# Binder variants against a polyhydroxyalkanoic acid system protein

The target was a polyhydroxyalkanoic acid system protein from Planctomycetota.

Target sequence: MPAFKTEVPHQLGKDEAAQKLQGFVESASQRFQGQVSEFEGEWVDATFRFKLKTYGFKITGEMAVEEATVRLEGTIPFAAMPFKGKIEKSFAAAVEKTLA

Starting binder: SAQAERHAERPQLHFPNPILVIGYVFYLMKKGYSPEEIMRRLRRFVDNIFEKQGVKDPILKKMMDDWLREIEEYLKRAMQ

Structure prediction before any mutation:
């Protein structure tokens, strides 16, 4: 299965970073309802596990919030491999903005 | 209306979701469109989303145009 992975360093500590990211995923979930056919996610401790489906593509992943970094990884369809780097950069940019 | 302006000023939250844009590109590729036709349809798709969300900020539109140019360059190499 093709994979994506990225990491974003931060200096907030685990609890504050998780709190900020909870607000971010809540906002993104509301916007996704008008743009994707399916968006699901749940927090397990400080890890957000998610699934997105749009235009026949399914993307799954996890966002793990740690003391000094946020780790994002998941799987994308093979056909989406040309866009792996953009997907990674877009996720990283969103996390960086949220934690700034 | 303050919430609408706040959303319009937050690029990551007001831009079309990157996954949505990429999904649409793949959809068009599966339809067999040329890179030029894909980009024409993609620009229209993005413009409609901006209009629907009330995005008027030219800086946000410029940022999206830059990203669409990156997608176009990729399609040219991958499909030609």
């Amino acid at each position: 299965m093709p994979a994506f992975k990225t990491e974003v360093p931060h200096q907030l500590g685990k609890d504050e970073a998780a709190q900020k990211l909870q607000g971010f995923v809540e906002s993104a979930s509301q916007r996704f309802q008008g743009q994707v056919s399916e968006f699901e996610g749940e927090w397990v401790d400080a890890t957000f596990r998610f699934k997105l489906k749009t235009y026949g593509f399914k993307i799954t992943g996890e966002m793990a919030v740690e003391e000094a970094t946020v780790r994002l990884e998941g799987t994308i369809p093979f056909a989406a491999m040309p866009f792996k780097g953009k997907i990674e950069k877009s996720f990283a940019a969103a996390v960086e903005k949220t934690l700034a | 209306s303050a919430q609408a302006e706040r959303h319009a000023e937050r690029p990551q939250l007001h831009f079309p979701n990157p996954i949505l844009v990429i999904g649409y590109v793949f959809y068009l590729m599966k339809k067999g469109y040329s890179p030029e036709e894909i980009m024409r349809r993609l620009r229209r798709f993005v413009d409609n989303i901006f209009e629907k969300q009330g995005v008027k900020d030219p800086i946000l539109k410029k940022m999206m145009d830059d990203w669409l140019r990156e997608i176009e360059e990729y399609l040219k190499r991958a499909m030609q």

All structures and outcomes here were predicted by computation, not measured experimentally.

## Candidate 1

For phenylalanine 26 to tyrosine, in binder helix 1, predicted binding was about steady, so the starting design remained the incumbent. Phe26 had rested against target Phe57 and Ala79. The variant could not be placed confidently, leaving the added hydroxyl's role unknown.

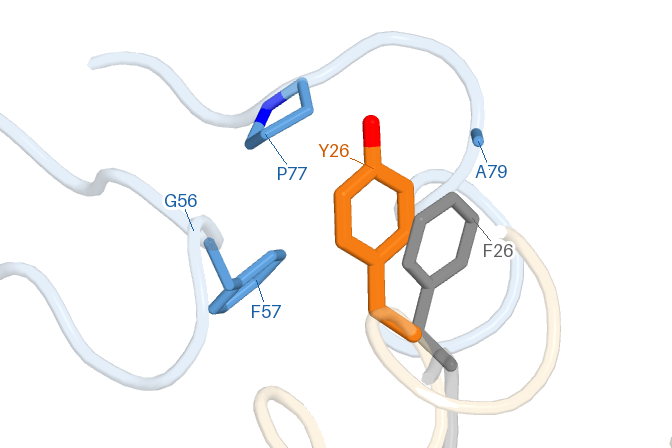
Phenylalanine 26 (gray) to tyrosine (orange), with target residues including Phe57 and Ala79 in blue. Here and below, any dashes link polar atoms that lie close in one sampled model; only those that persist from model to model count as bonds in the text.

## Candidate 2

For this binder, proline 18 to valine in helix 1 greatly helped predicted binding, giving a new incumbent. Pro18 had touched target Ser90; Val18 also reached target Lys86. The binder shifted: its Gln12 met target Ala93, its Phe15 met target Ser90 and Phe91, and its Asn17 left target Phe32. Proline cannot donate a backbone hydrogen bond, so replacing it plausibly improved the helix.

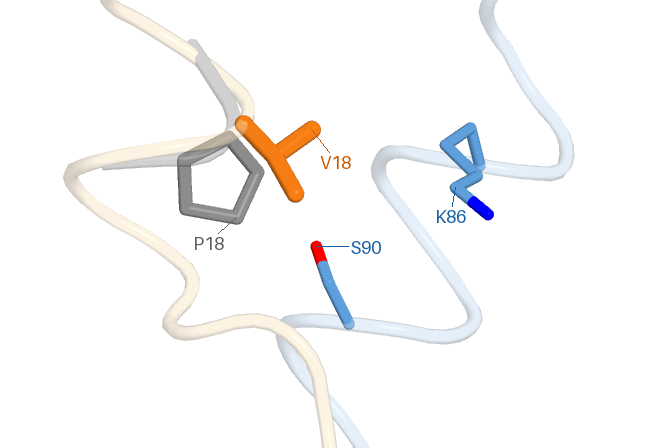
Proline 18 to valine, with target Lys86 and Ser90.

## Candidate 3

Proline 11 to alanine (helix 1) came with isoleucine 71 to valine (helix 3). The verdict was a predicted gain, and both were kept. Unlike the proline, binder Ala11 packed steadily against target Ala94 and Lys97, while binder Val71 largely withdrew from target Phe83.

Binder Ala8 reached target Lys97, binder Gln12 traded target Ala93 for Phe24 and a hydrogen bond to Thr98, and binder Val18 left target Ser90. A more regular helix may have helped, but neither change was tested alone.

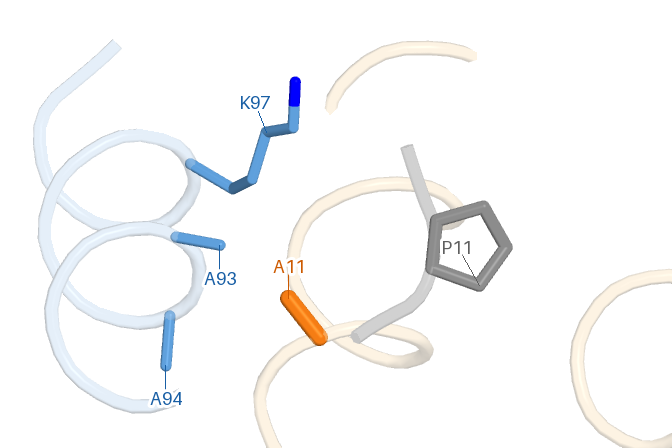
Proline 11 to alanine, with the old binder overlaid on the new pose beside target Ala94 and Lys97.

## Candidate 4

Tryptophan 67 to phenylalanine, in binder helix 3, was expected to leave affinity about intact, and the incumbent stayed. Either ring lay against target Phe83 and Lys86, and binder Val71 now packed against that phenylalanine too. The smaller aromatic apparently sufficed.

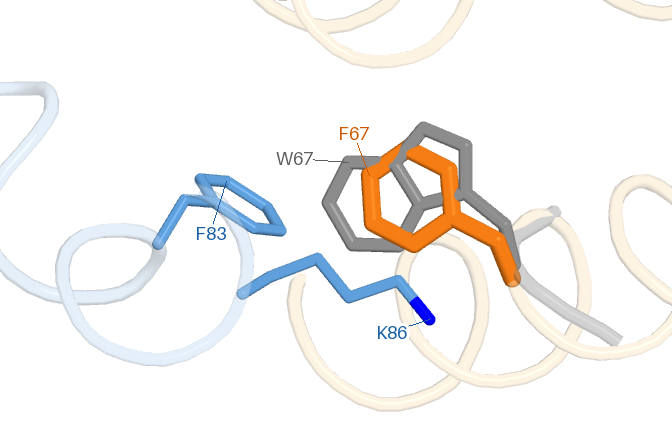
Tryptophan 67 to phenylalanine, with target Phe83 and Lys86.

## Candidate 5

For leucine 13 to glutamate, phenylalanine 15 to asparagine and phenylalanine 26 to valine, all in helix 1, predicted binding was roughly level, and none was kept. Binder Glu13 added a salt bridge to the existing contact with target Arg31. Binder Asn15 lost target Phe91 but hydrogen-bonded to target Ser90, and binder Val26 lost target Phe57 while keeping its other neighbors. Polar gains may have offset lost packing.

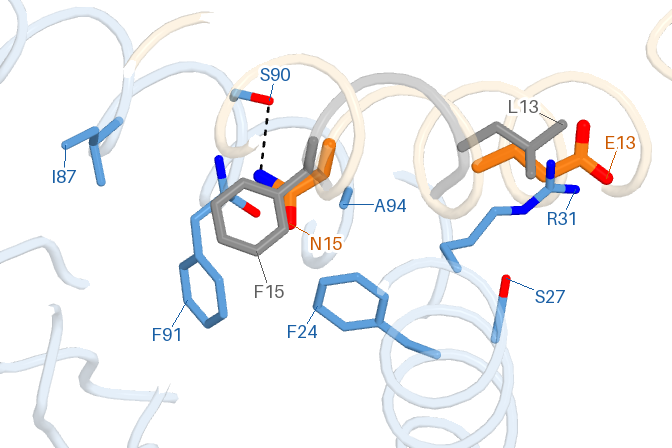
Phenylalanine 15 to asparagine and leucine 13 to glutamate, with target Arg31, Ser90 and Phe91.

## Candidate 6

Together, isoleucine 22 to phenylalanine (helix 1), glutamine 53 to glutamate (helix 2) and glutamate 70 to aspartate (helix 3) severely hindered predicted binding. Binder Ile22 had nestled among target Phe57, Phe83 and Ile87; the new ring exchanged Phe57 for target Ala80, and binder Ile19 lost target Ile59. Binder Glu53 gained a salt bridge to target Arg31, and binder Asp70 kept one to target Lys86. Crowding at position 22 was a plausible but unproven cause.

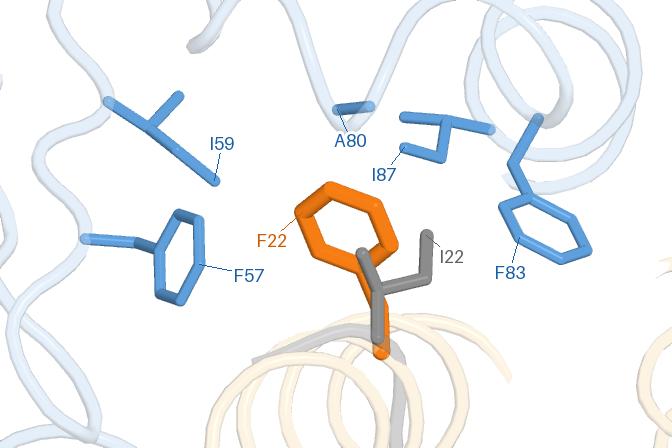
Isoleucine 22 to phenylalanine, with target Phe57, Ala80, Phe83 and Ile87.

## Candidate 7

Isoleucine 22 to glutamate was paired with tyrosine 74 to arginine (helix 3). The verdict was a large predicted loss. Binder Tyr74 had covered target Pro82 and Phe83, adjoining the patch under binder Ile22. No reliable pose emerged, but two charges probably suited this nonpolar surface poorly.

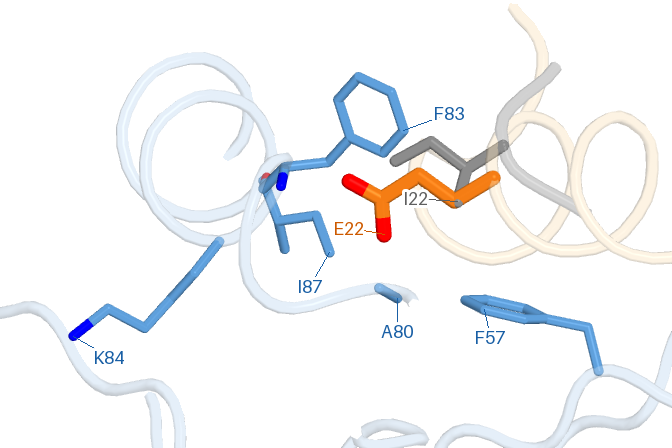
Isoleucine 22 to glutamate, overlaid on the earlier pose beside target Phe57, Phe83 and Ile87.

## Candidate 8

Alanine 8 to aspartate, in binder helix 1, was expected to leave affinity much the same and was not kept. Asp8 lost the alanine's contact with target Lys97, despite their opposite charges. Binder Gln12 also lost its hydrogen bond to target Thr98, suggesting that neither interaction was essential.

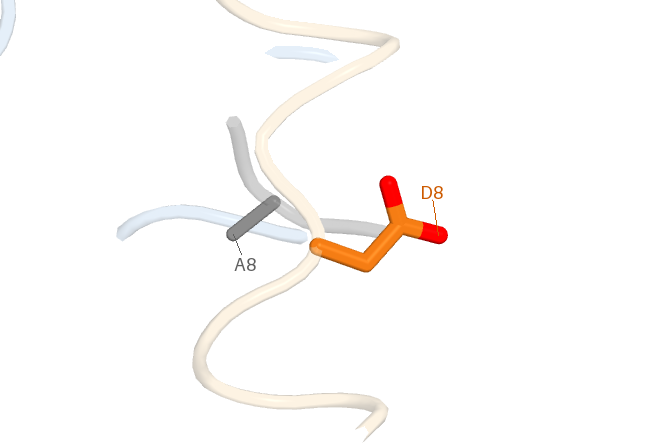
Alanine 8 to aspartate, with the old binder overlaid on the new pose and no target residue near enough to draw.

## Candidate 9

For glutamine 12 to methionine (helix 1), with phenylalanine 45 to methionine and isoleucine 49 to alanine (helix 2), predicted binding was lower. Binder Met12 kept target Phe24 but lost the hydrogen bond to Thr98. Binder Met45 only grazed target Tyr55, where the ring had packed, and binder Ala49 lost a faint contact with target Gln35. Small losses may have accumulated.

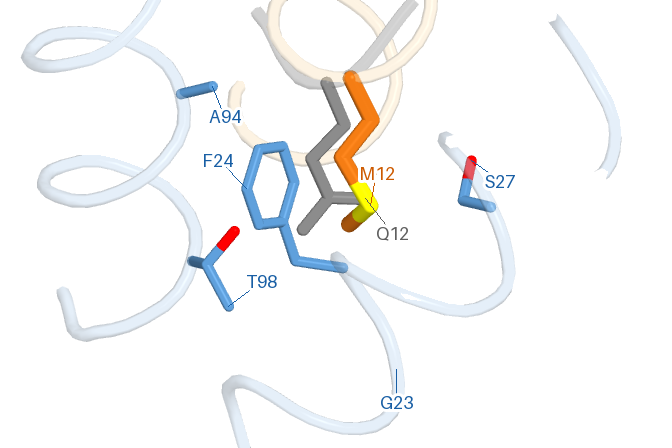
Glutamine 12 to methionine, with target Phe24 and Thr98.

## Candidate 10

In binder helix 1, phenylalanine 15 to leucine, tyrosine 24 to phenylalanine and phenylalanine 26 to proline greatly hindered predicted binding. The pose moved. Binder Leu15 retained only target Phe91, binder Phe24 still met target Tyr55, and binder Pro26 lost target Phe83. Since valine had been tolerated at position 26, helix distortion by proline seemed a likelier cause than the missing ring, though the other changes could have contributed.

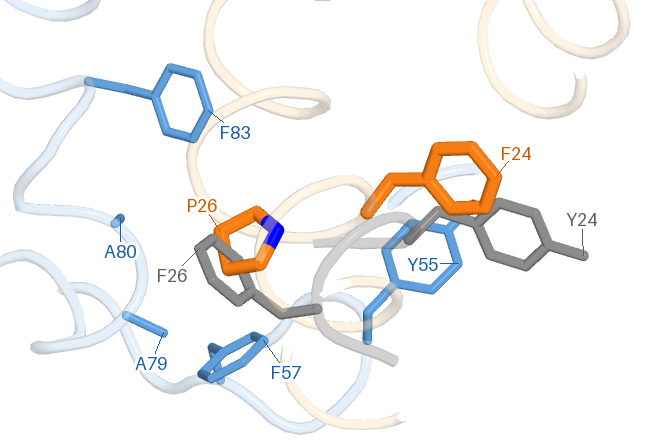
Phenylalanine 26 to proline and tyrosine 24 to phenylalanine, with target Tyr55, Phe57 and Phe83.

## Candidate 11

Histidine 7 to phenylalanine and tyrosine 27 to phenylalanine (helix 1) accompanied glutamate 70 to arginine. The predicted verdict was neutral, and the incumbent stood. Binder position 7 still only brushed target Lys97, and binder Phe27 kept target Tyr55. Binder Arg70 lost the salt bridge to target Lys86, which hydrogen-bonded to binder His14 instead, perhaps compensating.

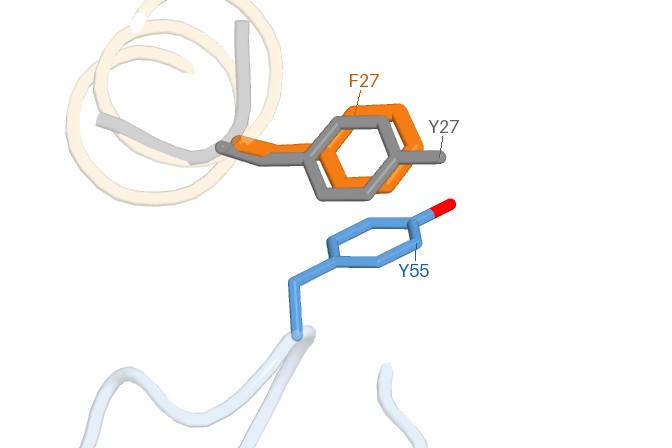
Tyrosine 27 to phenylalanine, with target Tyr55.

## Candidate 12

Isoleucine 22 to asparagine with glycine 23 to proline, in binder helix 1, was expected to lower affinity sharply. Gly23 had skimmed target Thr54, Tyr55 and Phe57, beside the hydrophobic contacts of binder Ile22. Without a trustworthy pose, a buried polar amide and a kinked helix were only possible explanations.

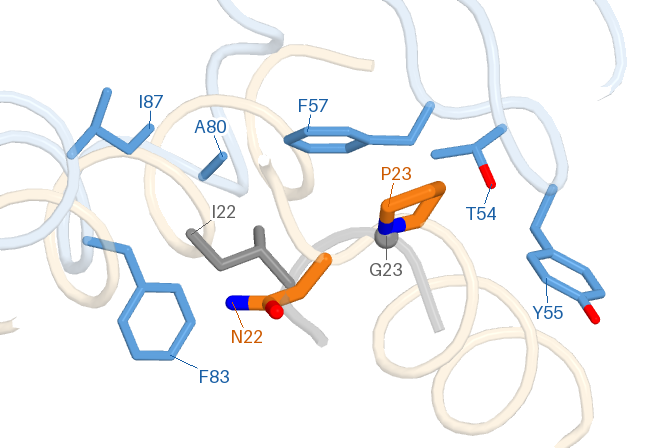
Isoleucine 22 to asparagine and glycine 23 to proline, overlaid on the earlier pose beside target Tyr55, Phe57 and Phe83.

## Candidate 13

For histidine 14 to asparagine and tyrosine 27 to phenylalanine, in helix 1, predicted binding was about steady, and neither was kept. Binder position 14 swapped a glancing contact with target Lys86 for one with Ser90. Binder Phe27 again preserved packing against target Tyr55, suggesting that its lost hydroxyl was dispensable.

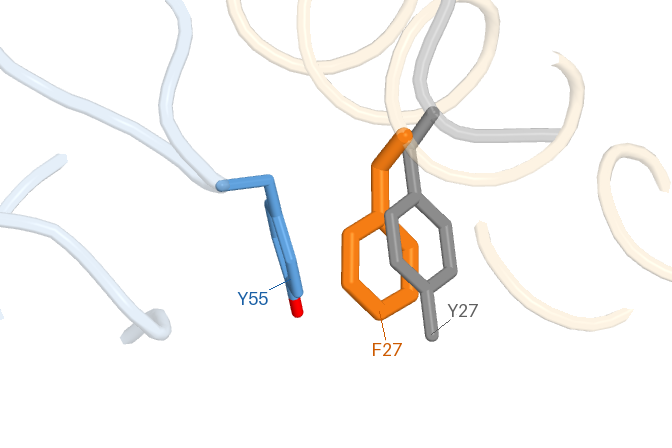
Tyrosine 27 to phenylalanine, beside target Tyr55.

## Candidate 14

For this binder, histidine 7 to glutamate, proline 16 to alanine and asparagine 17 to isoleucine, all in helix 1, helped predicted binding and gave a new incumbent. Binder Glu7 turned a marginal contact with target Lys97 into a salt bridge. Binder Ala16 kept target Phe32 but left Ala28, and binder position 17 still had no steady partner.

Target Arg31 gained a salt bridge with binder Glu9, and its backbone hydrogen-bonded to binder Gln53. Charge pairing and proline removal may both have helped, but their effects were not separated.

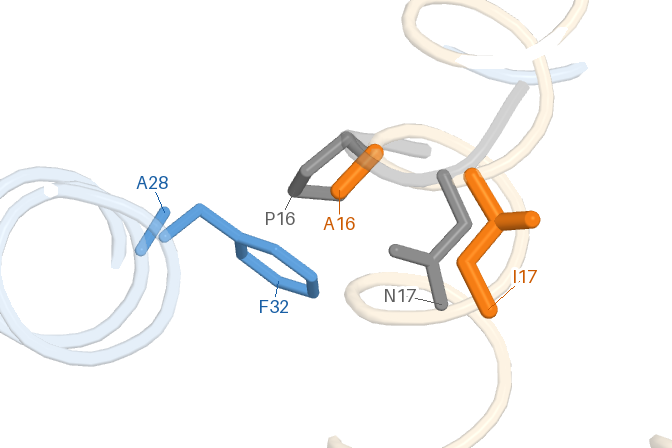
Proline 16 to alanine and asparagine 17 to isoleucine, with target Ala28 and Phe32.

## Candidate 15

Phenylalanine 45 to leucine was assessed alone. The predicted verdict was neutral, and the incumbent stayed. Binder Leu45 lost the ring's contact with target Tyr55, so this helix 2 interaction apparently mattered little by itself.

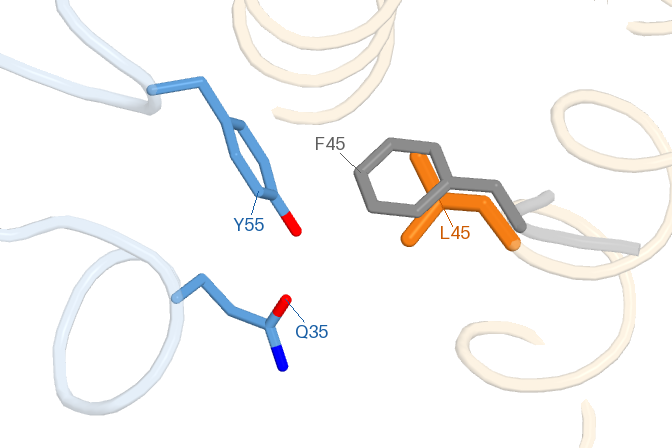
Phenylalanine 45 to leucine, with target Gln35 and Tyr55.

## Candidate 16

Glutamate 7 to histidine, alanine 11 to glutamine and tyrosine 24 to glutamate, in binder helix 1, were expected to leave affinity about intact and were not kept. Binder His7 gave up the salt bridge to target Lys97, and binder Glu24 lost target Tyr55. The longer binder Gln11 additionally reached target Ala93, possibly offsetting those losses.

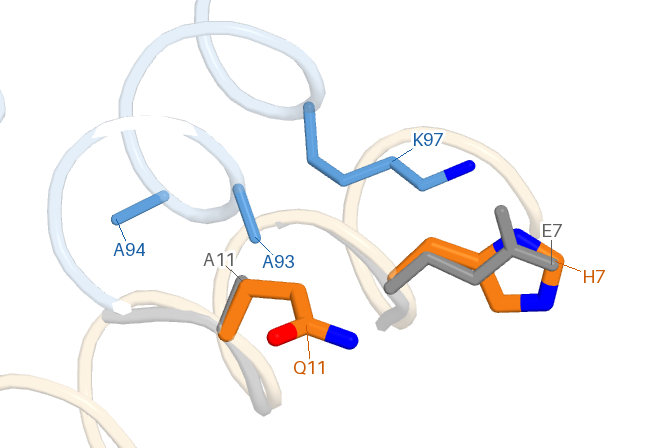
Alanine 11 to glutamine and glutamate 7 to histidine, with target Ala93, Ala94 and Lys97.

## The resulting design

Candidate 14 was the best overall, with far better predicted binding than the start. It also carried the changes from candidates 2 and 3.

Final binder: SAQAEREAERAQLHFAIVILVIGYVFYLMKKGYSPEEIMRRLRRFVDNIFEKQGVKDPILKKMMDDWLREVEEYLKRAMQ

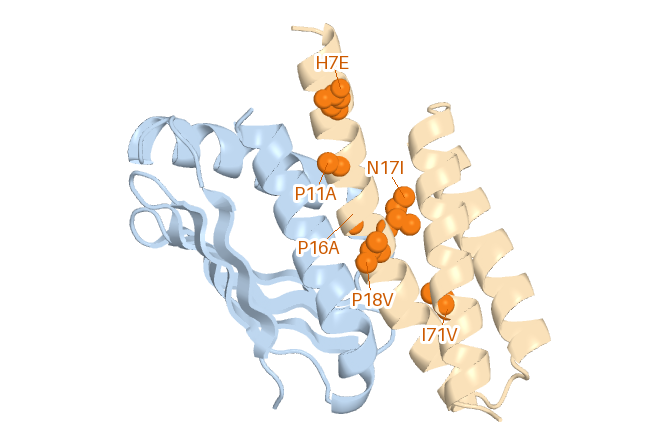
The final complex, with the target pale blue, the binder pale orange and side chains that differ from the start as orange spheres.

## What the target wanted from a binder

The predictions favored an interface carried by binder helix 1, with valine at 18 and alanine at 11 and 16. Every improvement removed a proline from this helix, though only position 18 was tested alone. Isoleucine was favored at binder position 22, against target Phe57, Phe83 and Ile87. Nonpolar contacts from binder Ile19, Leu20 and Phe26 surrounded it, supported by aromatics at 67 and 74.

Binder positions 27 and 67 accepted phenylalanine, and 45 accepted leucine. Binder glutamates at 7, 9 and 70 paired with target Lys97, Arg31 and Lys86, although those at 7 and 70 appeared replaceable.

The predictions argued against proline at binder positions 23 and 26, and against aromatic, charged or polar replacements at 22. Each appeared only alongside other changes, but always with a large predicted loss.